The surface in question on the Streptomycetaceae thiamine biosynthesis protein ThiS is a patch of beta strands, rich in small and aliphatic side chains, together with neighbouring loops and a few charged residues. The binder is a nanobody.

Target sequence: MSAPGTPGTPAGPVAPDAPAGPTVSVSVNGEARRIPAGLTLDRLVATLSRASAGVAAAVNETVVPRTQWSTTALGDGDRVEVLTAVQGG

Starting nanobody: EVQLVESGGGLVQAGGSLRLFCAASGFTVSDYAMAWLRQAPGKRREWVALIETGGTTFYAKSVKDRFTISRDNAKNTVSLQMNSLKPEDTAIYFCAKIDKDDPGRISSWGQGTQVTVSS

Modelled complex:
Amino acid sequence: MSAPGTPGTPAGPVAPDAPAGPTVSVSVNGEARRIPAGLTLDRLVATLSRASAGVAAAVNETVVPRTQWSTTALGDGDRVEVLTAVQGG
Amino acid sequence: EVQLVESGGGLVQAGGSLRLFCAASGFTVSDYAMAWLRQAPGKRREWVALIETGGTTFYAKSVKDRFTISRDNAKNTVSLQMNSLKPEDTAIYFCAKIDKDDPGRISSWGQGTQVTVSS
Repeated sequence: MSAPGTPGTPAGPVAPDAPAGPTVSVSVNGEARRIPAGLTLDRLVATLSRASAGVAAAVNETVVPRTQWSTTALGDGDRVEVLTAVQGG
Repeated sequence: EVQLVESGGGLVQAGGSLRLFCAASGFTVSDYAMAWLRQAPGKRREWVALIETGGTTFYAKSVKDRFTISRDNAKNTVSLQMNSLKPEDTAIYFCAKIDKDDPGRISSWGQGTQVTVSS
């Protein structure tokens, strides 16, 4: 593994205006993450695992069907749970 | 009238096992997706396990391979076998019925059962 971070650069210079727009804080599997505002569920899931048919996802208290992942935008305070199918056959 | 009654919670030492039960009335558990959720002190409610009508089971990463959701159609119950328990599993555990509508919203849940895991 190469050295991914550069010591001595505490926050890297960031342009005064954010080119990707604002970010929000969500919880993913219990861990806080900063994501671009309006990131869709399919994009978030892709960062957590390869696009796999063995995954179910919930946002807050709602199970989101796979066909709706690309149209489900995430907002500040959302809780995302990625649930993994158990190998059964 | 739809009712869900959770039981089986209690105090258990880390590394131990516990089995939760959810008795359903007013509907047939095999006709709906069913879930277990939990809420730890100071945290929001989180999903633990899901069993779909066809029997496929899904688990949160934190409990995969330690917890098993199952369904007993003859008793009209759903259960959660919890093995290798850790203090971070301490929470109130809720059984939930998932609407058949799209998206699958929780339509009912019980009062919950407390699980406390001590070290």

Every structure and binding outcome here comes from computation, and none from experiment. Numbering runs sequentially along each chain, without an antibody scheme. All mutations are in the binder, and each variant is built on and compared with the template, the best design so far.

The starting nanobody cannot be placed reliably on ThiS, so its contacts are unknown. What follows from changing tyrosine 59 to isoleucine in CDR2, with aspartate 102 to serine and isoleucine 106 to tyrosine in CDR3?

Prediction: The variant is expected to be a weaker binder and is dropped. It trades an aromatic ring between loops and loses a charge, but its placement is also uncertain, so contacts offer no explanation.

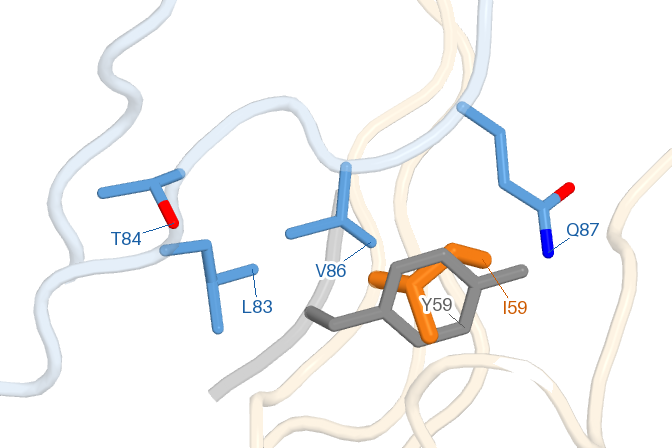
Tyrosine 59 to isoleucine, with the old side chain gray, the new one orange, and target Leu83, Thr84, Val86 and Gln87 blue. Here and below, any dashes link polar atoms that lie close in one sampled model; the description keeps to bonds found in a majority of the models.

What about phenylalanine 58 to valine in CDR2, joined by glycine 104 to lysine and isoleucine 106 to glycine in CDR3?

Prediction: These mutations are predicted to impair binding, and no dependable arrangement emerges. Moving a glycine could alter how CDR3 bends, though that cannot be separated from losing the ring.

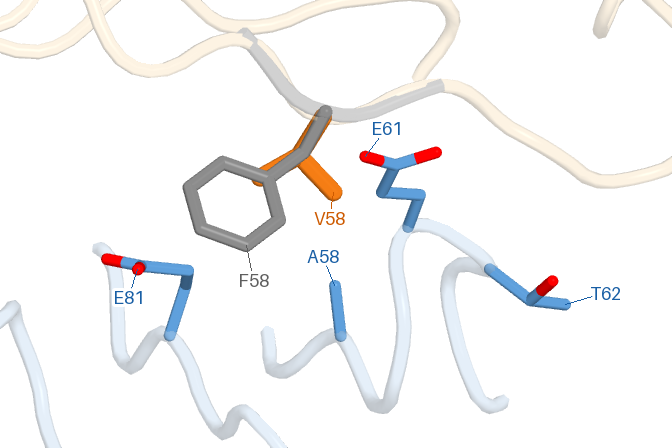
Phenylalanine 58 to valine, with the old binder overlaid on the new pose, near target Ala58, Glu61, Thr62 and Glu81.

How does phenylalanine 58 to proline fare alongside aspartate 102 to asparagine and arginine 105 to leucine in CDR3?

Prediction: Predicted binding is weaker, and the complex stays unresolved. Proline restricts the backbone and CDR3 loses two charges, either of which might matter.

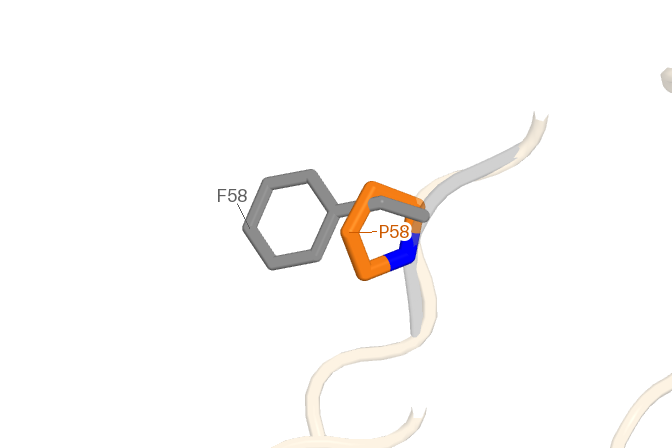
Phenylalanine 58 to proline, with the old binder overlaid on the new pose and no target residue near enough to draw.

What does arginine 105 to methionine do alone?

Prediction: It is expected to reduce affinity. The side chain stays long and flexible, so the lost charge may be responsible, but there are no trustworthy contacts to confirm this.

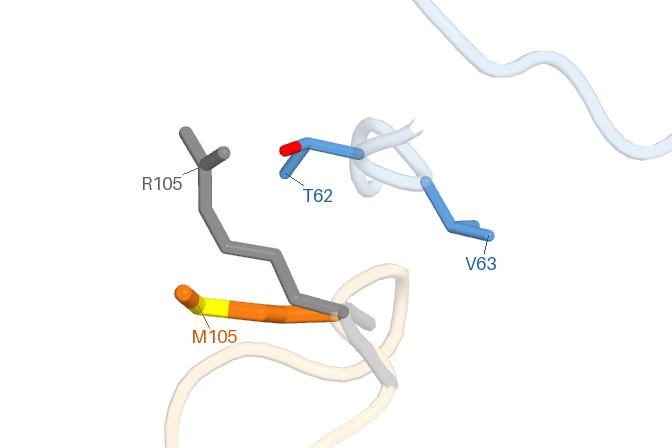
Arginine 105 to methionine near target Thr62 and Val63, with the old binder superimposed on the new pose.

Suppose CDR2 takes phenylalanine 58 to tryptophan and tyrosine 59 to phenylalanine, while CDR3 takes arginine 105 to glutamine. What happens?

Prediction: A weaker binder is expected, again without a clear placement. Keeping both CDR2 positions aromatic does not suffice in this combination.

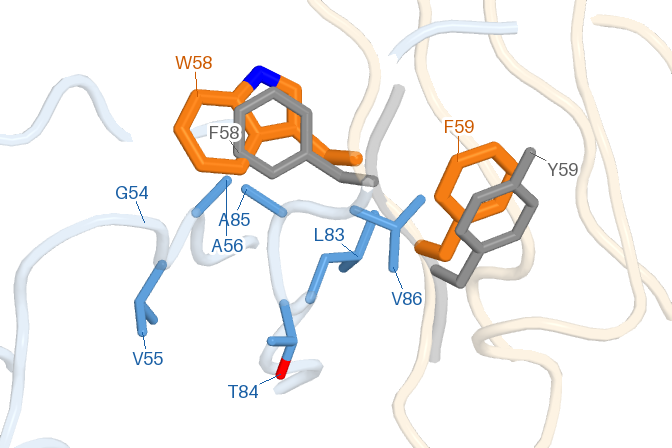
Phenylalanine 58 to tryptophan and tyrosine 59 to phenylalanine, beside target Gly54 to Ala56 and Leu83 to Val86.

How does leucine 50 to isoleucine, in CDR2, compare with the template?

Prediction: The mutation is predicted to impair binding, so the starting design remains the template. Branching closer to the backbone may disturb local packing, although the complex is too uncertain to tell.

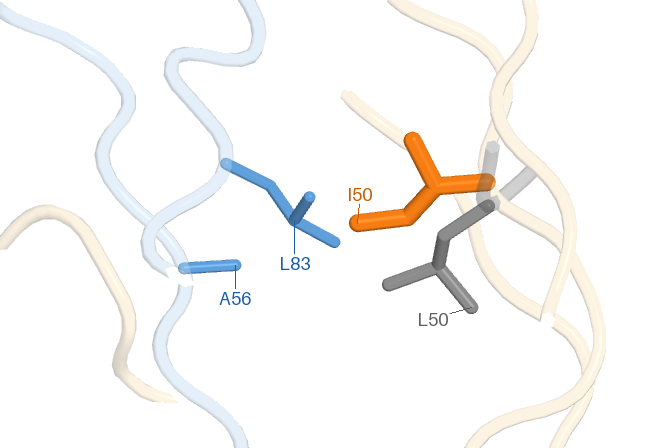
Leucine 50 to isoleucine, with target Ala56 and Leu83.

What comes of glycine 54 to aspartate in CDR2, with isoleucine 98 to leucine and aspartate 101 to valine in CDR3?

Prediction: Predicted binding is far stronger, and this variant becomes the template. The nanobody now takes a defined position, with Leu98 grazing target Val63, while Asp54 and Val101 make no lasting contact. So little contact does not explain the gain. The mutations may act through loop shape, and none can be credited alone.

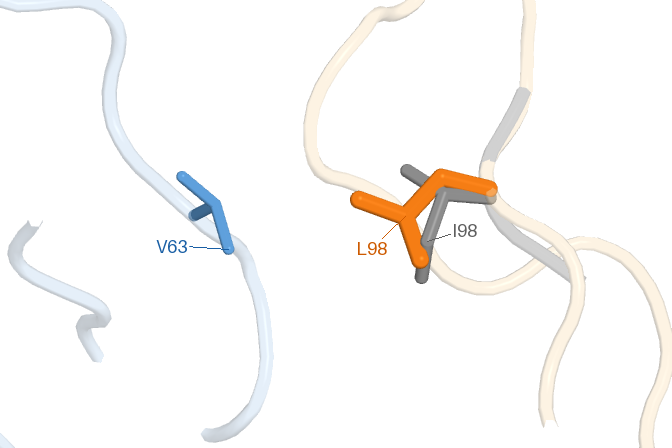
Isoleucine 98 to leucine, with target Val63.

In this template, Phe58 rests against target Val55, Ala56, Leu83, Thr84 and Ala85, while Leu98 brushes target Val63 and Arg105 brushes target Thr62. What is the effect of phenylalanine 58 to tyrosine, leucine 98 to methionine and arginine 105 to tyrosine?

Prediction: They are expected to reduce affinity greatly, and the defined placement is lost. A hydroxyl may be poorly accommodated in the largely nonpolar site around Phe58, though the CDR3 mutations could also contribute.

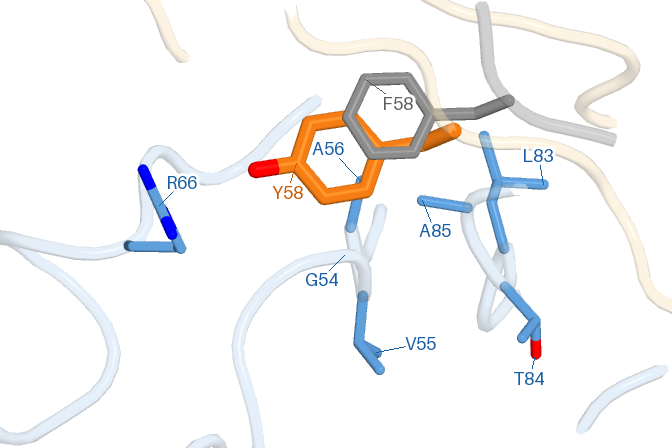
Phenylalanine 58 to tyrosine, among target Gly54 to Ala56, Arg66 and Leu83 to Ala85.

Leu50 lightly contacts target Ala56, Val63 and Leu83. Next to Phe58, Tyr59 forms a backbone hydrogen bond with target Thr84 and leans on target Val86. What follows from leucine 50 to tyrosine, phenylalanine 58 to glycine and tyrosine 59 to glutamine?

Prediction: This is expected to be a much weaker binder, with no settled position. The likely costs are the loss of two packing rings and crowding at position 50.

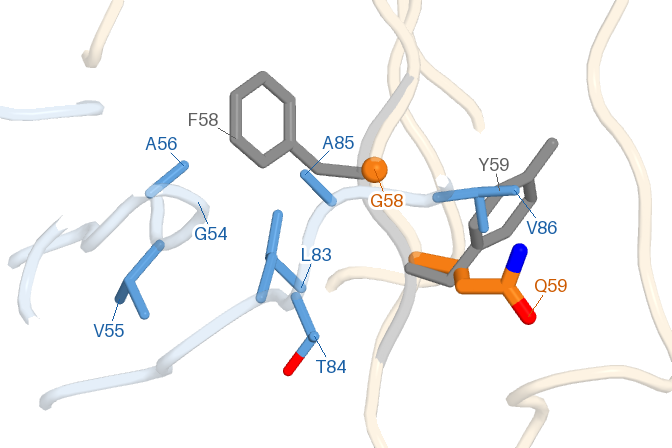
Phenylalanine 58 to glycine and tyrosine 59 to glutamine, overlaid on the earlier pose beside target Gly54 to Ala56 and Leu83 to Val86.

What if the only mutation is phenylalanine 58 to methionine, at the site that includes target Val55, Ala56 and Leu83?

Prediction: Predicted binding is far weaker, and the contacts become uncertain. Here position 58 is isolated. Methionine is hydrophobic too, so the site probably depends on the broad, rigid face of the phenyl ring.

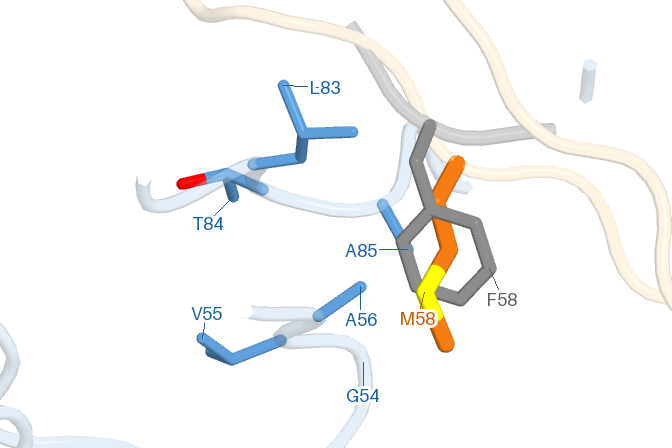
Phenylalanine 58 to methionine, with target Gly54 to Ala56 and Leu83 to Ala85.

Thr57 in CDR2 is hydrogen bonded, backbone to backbone, with target Val86. How does threonine 57 to phenylalanine fare?

Prediction: Predicted binding is essentially unchanged, and the template keeps threonine. The hydrogen bond survives, and the ring lies against target Gly88 and Gly89. These terminal glycines are probably mobile and offer little surface to bury.

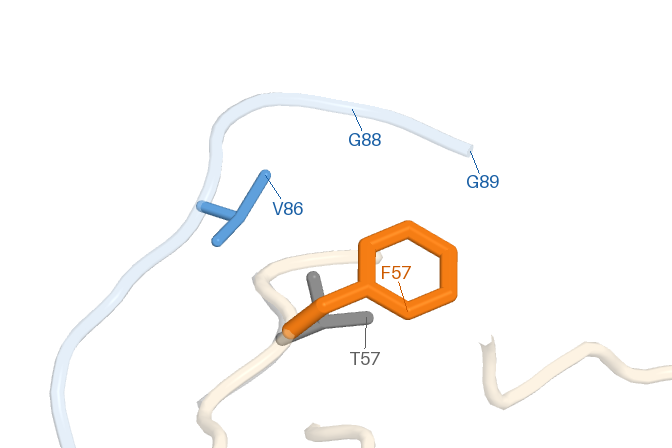
Threonine 57 to phenylalanine, with target Val86, Gly88 and Gly89.

In CDR3, Val101 has no persistent partner, Pro103 skims target Val63 and Pro65, and Ile106 just reaches target Glu61. What results from valine 101 to asparagine, proline 103 to asparagine and isoleucine 106 to glycine?

Prediction: Together they are predicted to impair binding severely, leaving no reliable placement. The old contacts seem too slight to account for this. Removing a proline and adding a glycine may instead loosen the loop.

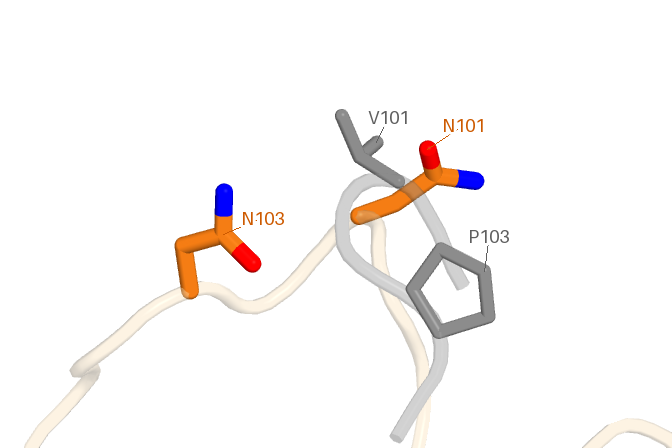
Proline 103 to asparagine and valine 101 to asparagine, overlaid on the earlier pose, with no target residue close enough to show.

Tyr59 meets target Thr84 and Val86, while Leu98 and Arg105 lightly touch target Val63 and Thr62, respectively. What about tyrosine 59 to threonine, leucine 98 to lysine and arginine 105 to lysine?

Prediction: A far weaker binder is expected, and its orientation is unclear. Threonine could keep the backbone bond but would probably cover less of target Val86, and Lys98 would bring a charge near nonpolar target Val63.

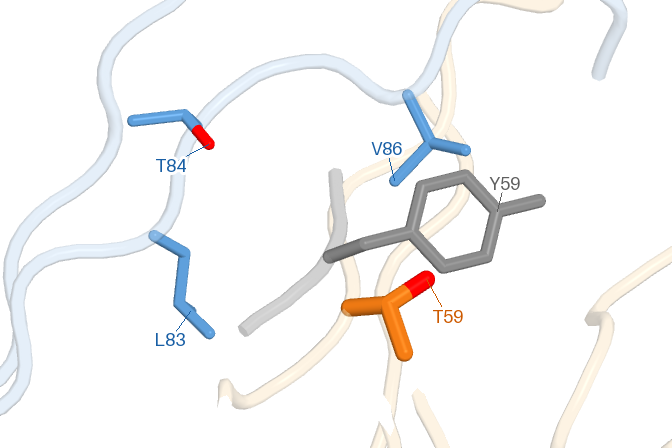
Tyrosine 59 to threonine, with target Leu83, Thr84 and Val86.

At the residue whose backbone pairs with target Val86, what does threonine 57 to isoleucine do?

Prediction: It is expected to enhance affinity and is carried into the template. Ile57 keeps the hydrogen bond and adds side-chain packing against target Val86. Isoleucine is beta-branched like threonine, which suits an extended backbone, but is wholly nonpolar. Its advantage over phenylalanine may be that it engages the valine rather than the terminal glycines.

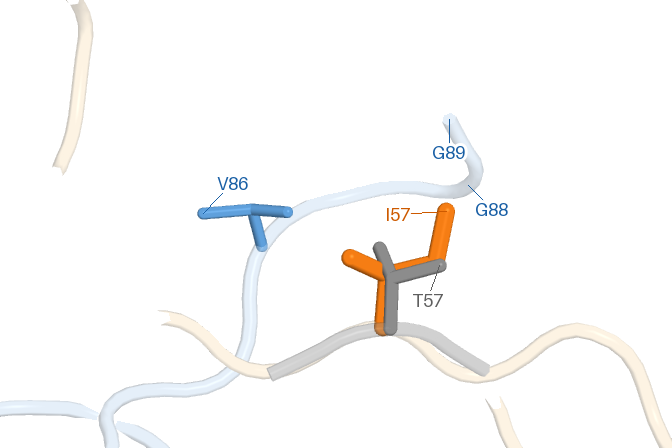
Threonine 57 to isoleucine, with target Val86, Gly88 and Gly89.

Phe58 and Tyr59 cover target Val55, Ala56 and Leu83 through Val86, and Gly104 shares a backbone hydrogen bond with target Val63. What comes of phenylalanine 58 to isoleucine, tyrosine 59 to leucine and glycine 104 to proline?

Prediction: Predicted binding is much weaker, with no well-defined complex. Aliphatic side chains may substitute poorly for the rings, and proline both constrains the backbone and lacks an amide hydrogen to donate.

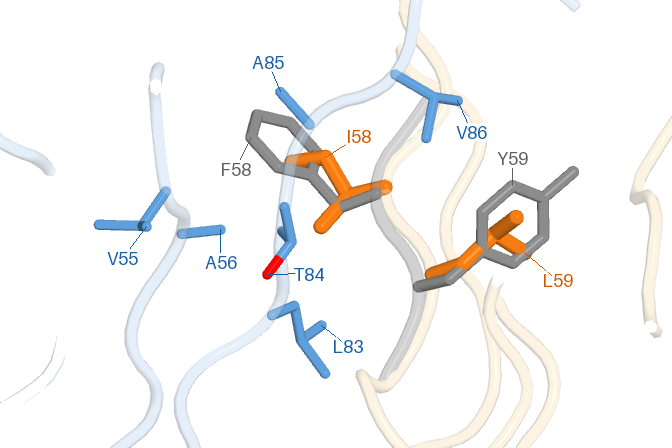
Phenylalanine 58 to isoleucine and tyrosine 59 to leucine, overlaid on the earlier pose beside target Val55, Ala56 and Leu83 to Val86.

What does glycine 104 to valine do by itself, at the backbone link to target Val63?

Prediction: It is expected to reduce affinity sharply, and the nanobody can no longer be placed with confidence. The link probably requires a close approach or backbone angles that glycine allows and valine does not.

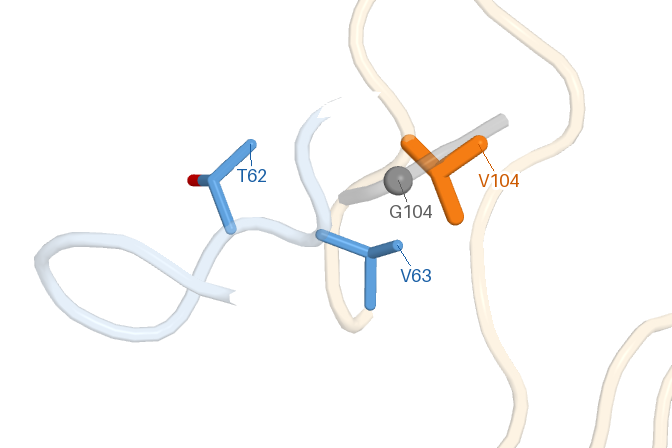
Glycine 104 to valine, with target Thr62 and Val63.

Ala33 in CDR1, and Asp99 and Asp102 in CDR3, have no consistent contact with ThiS. What is the effect of alanine 33 to aspartate, aspartate 99 to serine and aspartate 102 to glutamate?

Prediction: The set is predicted to improve binding and joins the template. The new residues make no sustained contact either, so contacts do not explain the result. Net charge is unchanged, and redistributing it may favor a suitable loop shape, but no single mutation can be credited.

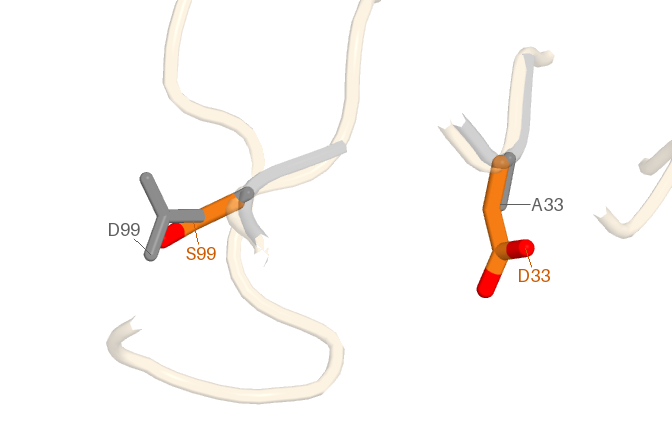
Alanine 33 to aspartate and aspartate 99 to serine, with no target residue near enough to draw.

This last template is the best design overall, with far stronger predicted binding than the start and a confidently modelled interface. It carries Asp33, Asp54, Ile57, Leu98, Ser99, Val101 and Glu102.

Final nanobody: EVQLVESGGGLVQAGGSLRLFCAASGFTVSDYDMAWLRQAPGKRREWVALIETDGTIFYAKSVKDRFTISRDNAKNTVSLQMNSLKPEDTAIYFCAKLSKVEPGRISSWGQGTQVTVSS

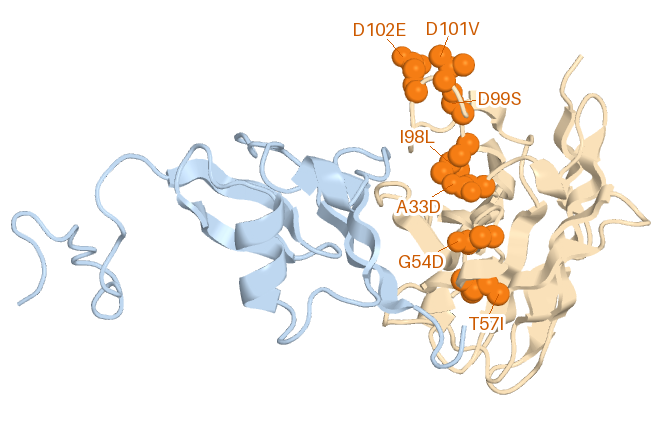
The whole final complex, with the target pale blue, the binder pale orange, and side chains that differ from the start as orange spheres.

For this target, the predictions favor a CDR2 whose backbone pairs with target Thr84 and Val86 and whose side chains cover the adjacent nonpolar surface. That means isoleucine at 57 against target Val86, phenylalanine at 58 over the patch around target Ala56 and Leu83, and probably tyrosine at 59, although that position is never varied alone. In CDR3, they favor glycine at 104 for the backbone bond to target Val63.

The framework also contributes to the modelled interface, though no variant tests these contacts. Trp47 lies against target Ala58, Glu61, Val63, Glu81 and Leu83, with a backbone hydrogen bond to target Glu81. Arg45 forms a salt bridge with target Glu61, and Lys64 rests on target Thr84. Binder Arg44 and Glu46 sit near like charges, target Arg79 and Glu81 respectively, which may be unfavorable.

The predictions argue against replacing Phe58, even with hydrophobic methionine, and against adding bulk at 104. Every variant that alters Leu50, Pro103, Arg105 or Ile106 also has weaker predicted binding, though mostly alongside other mutations. Reaching for the target's terminal glycines brings no evident benefit, whereas loop positions with little or no direct contact are worth exploring.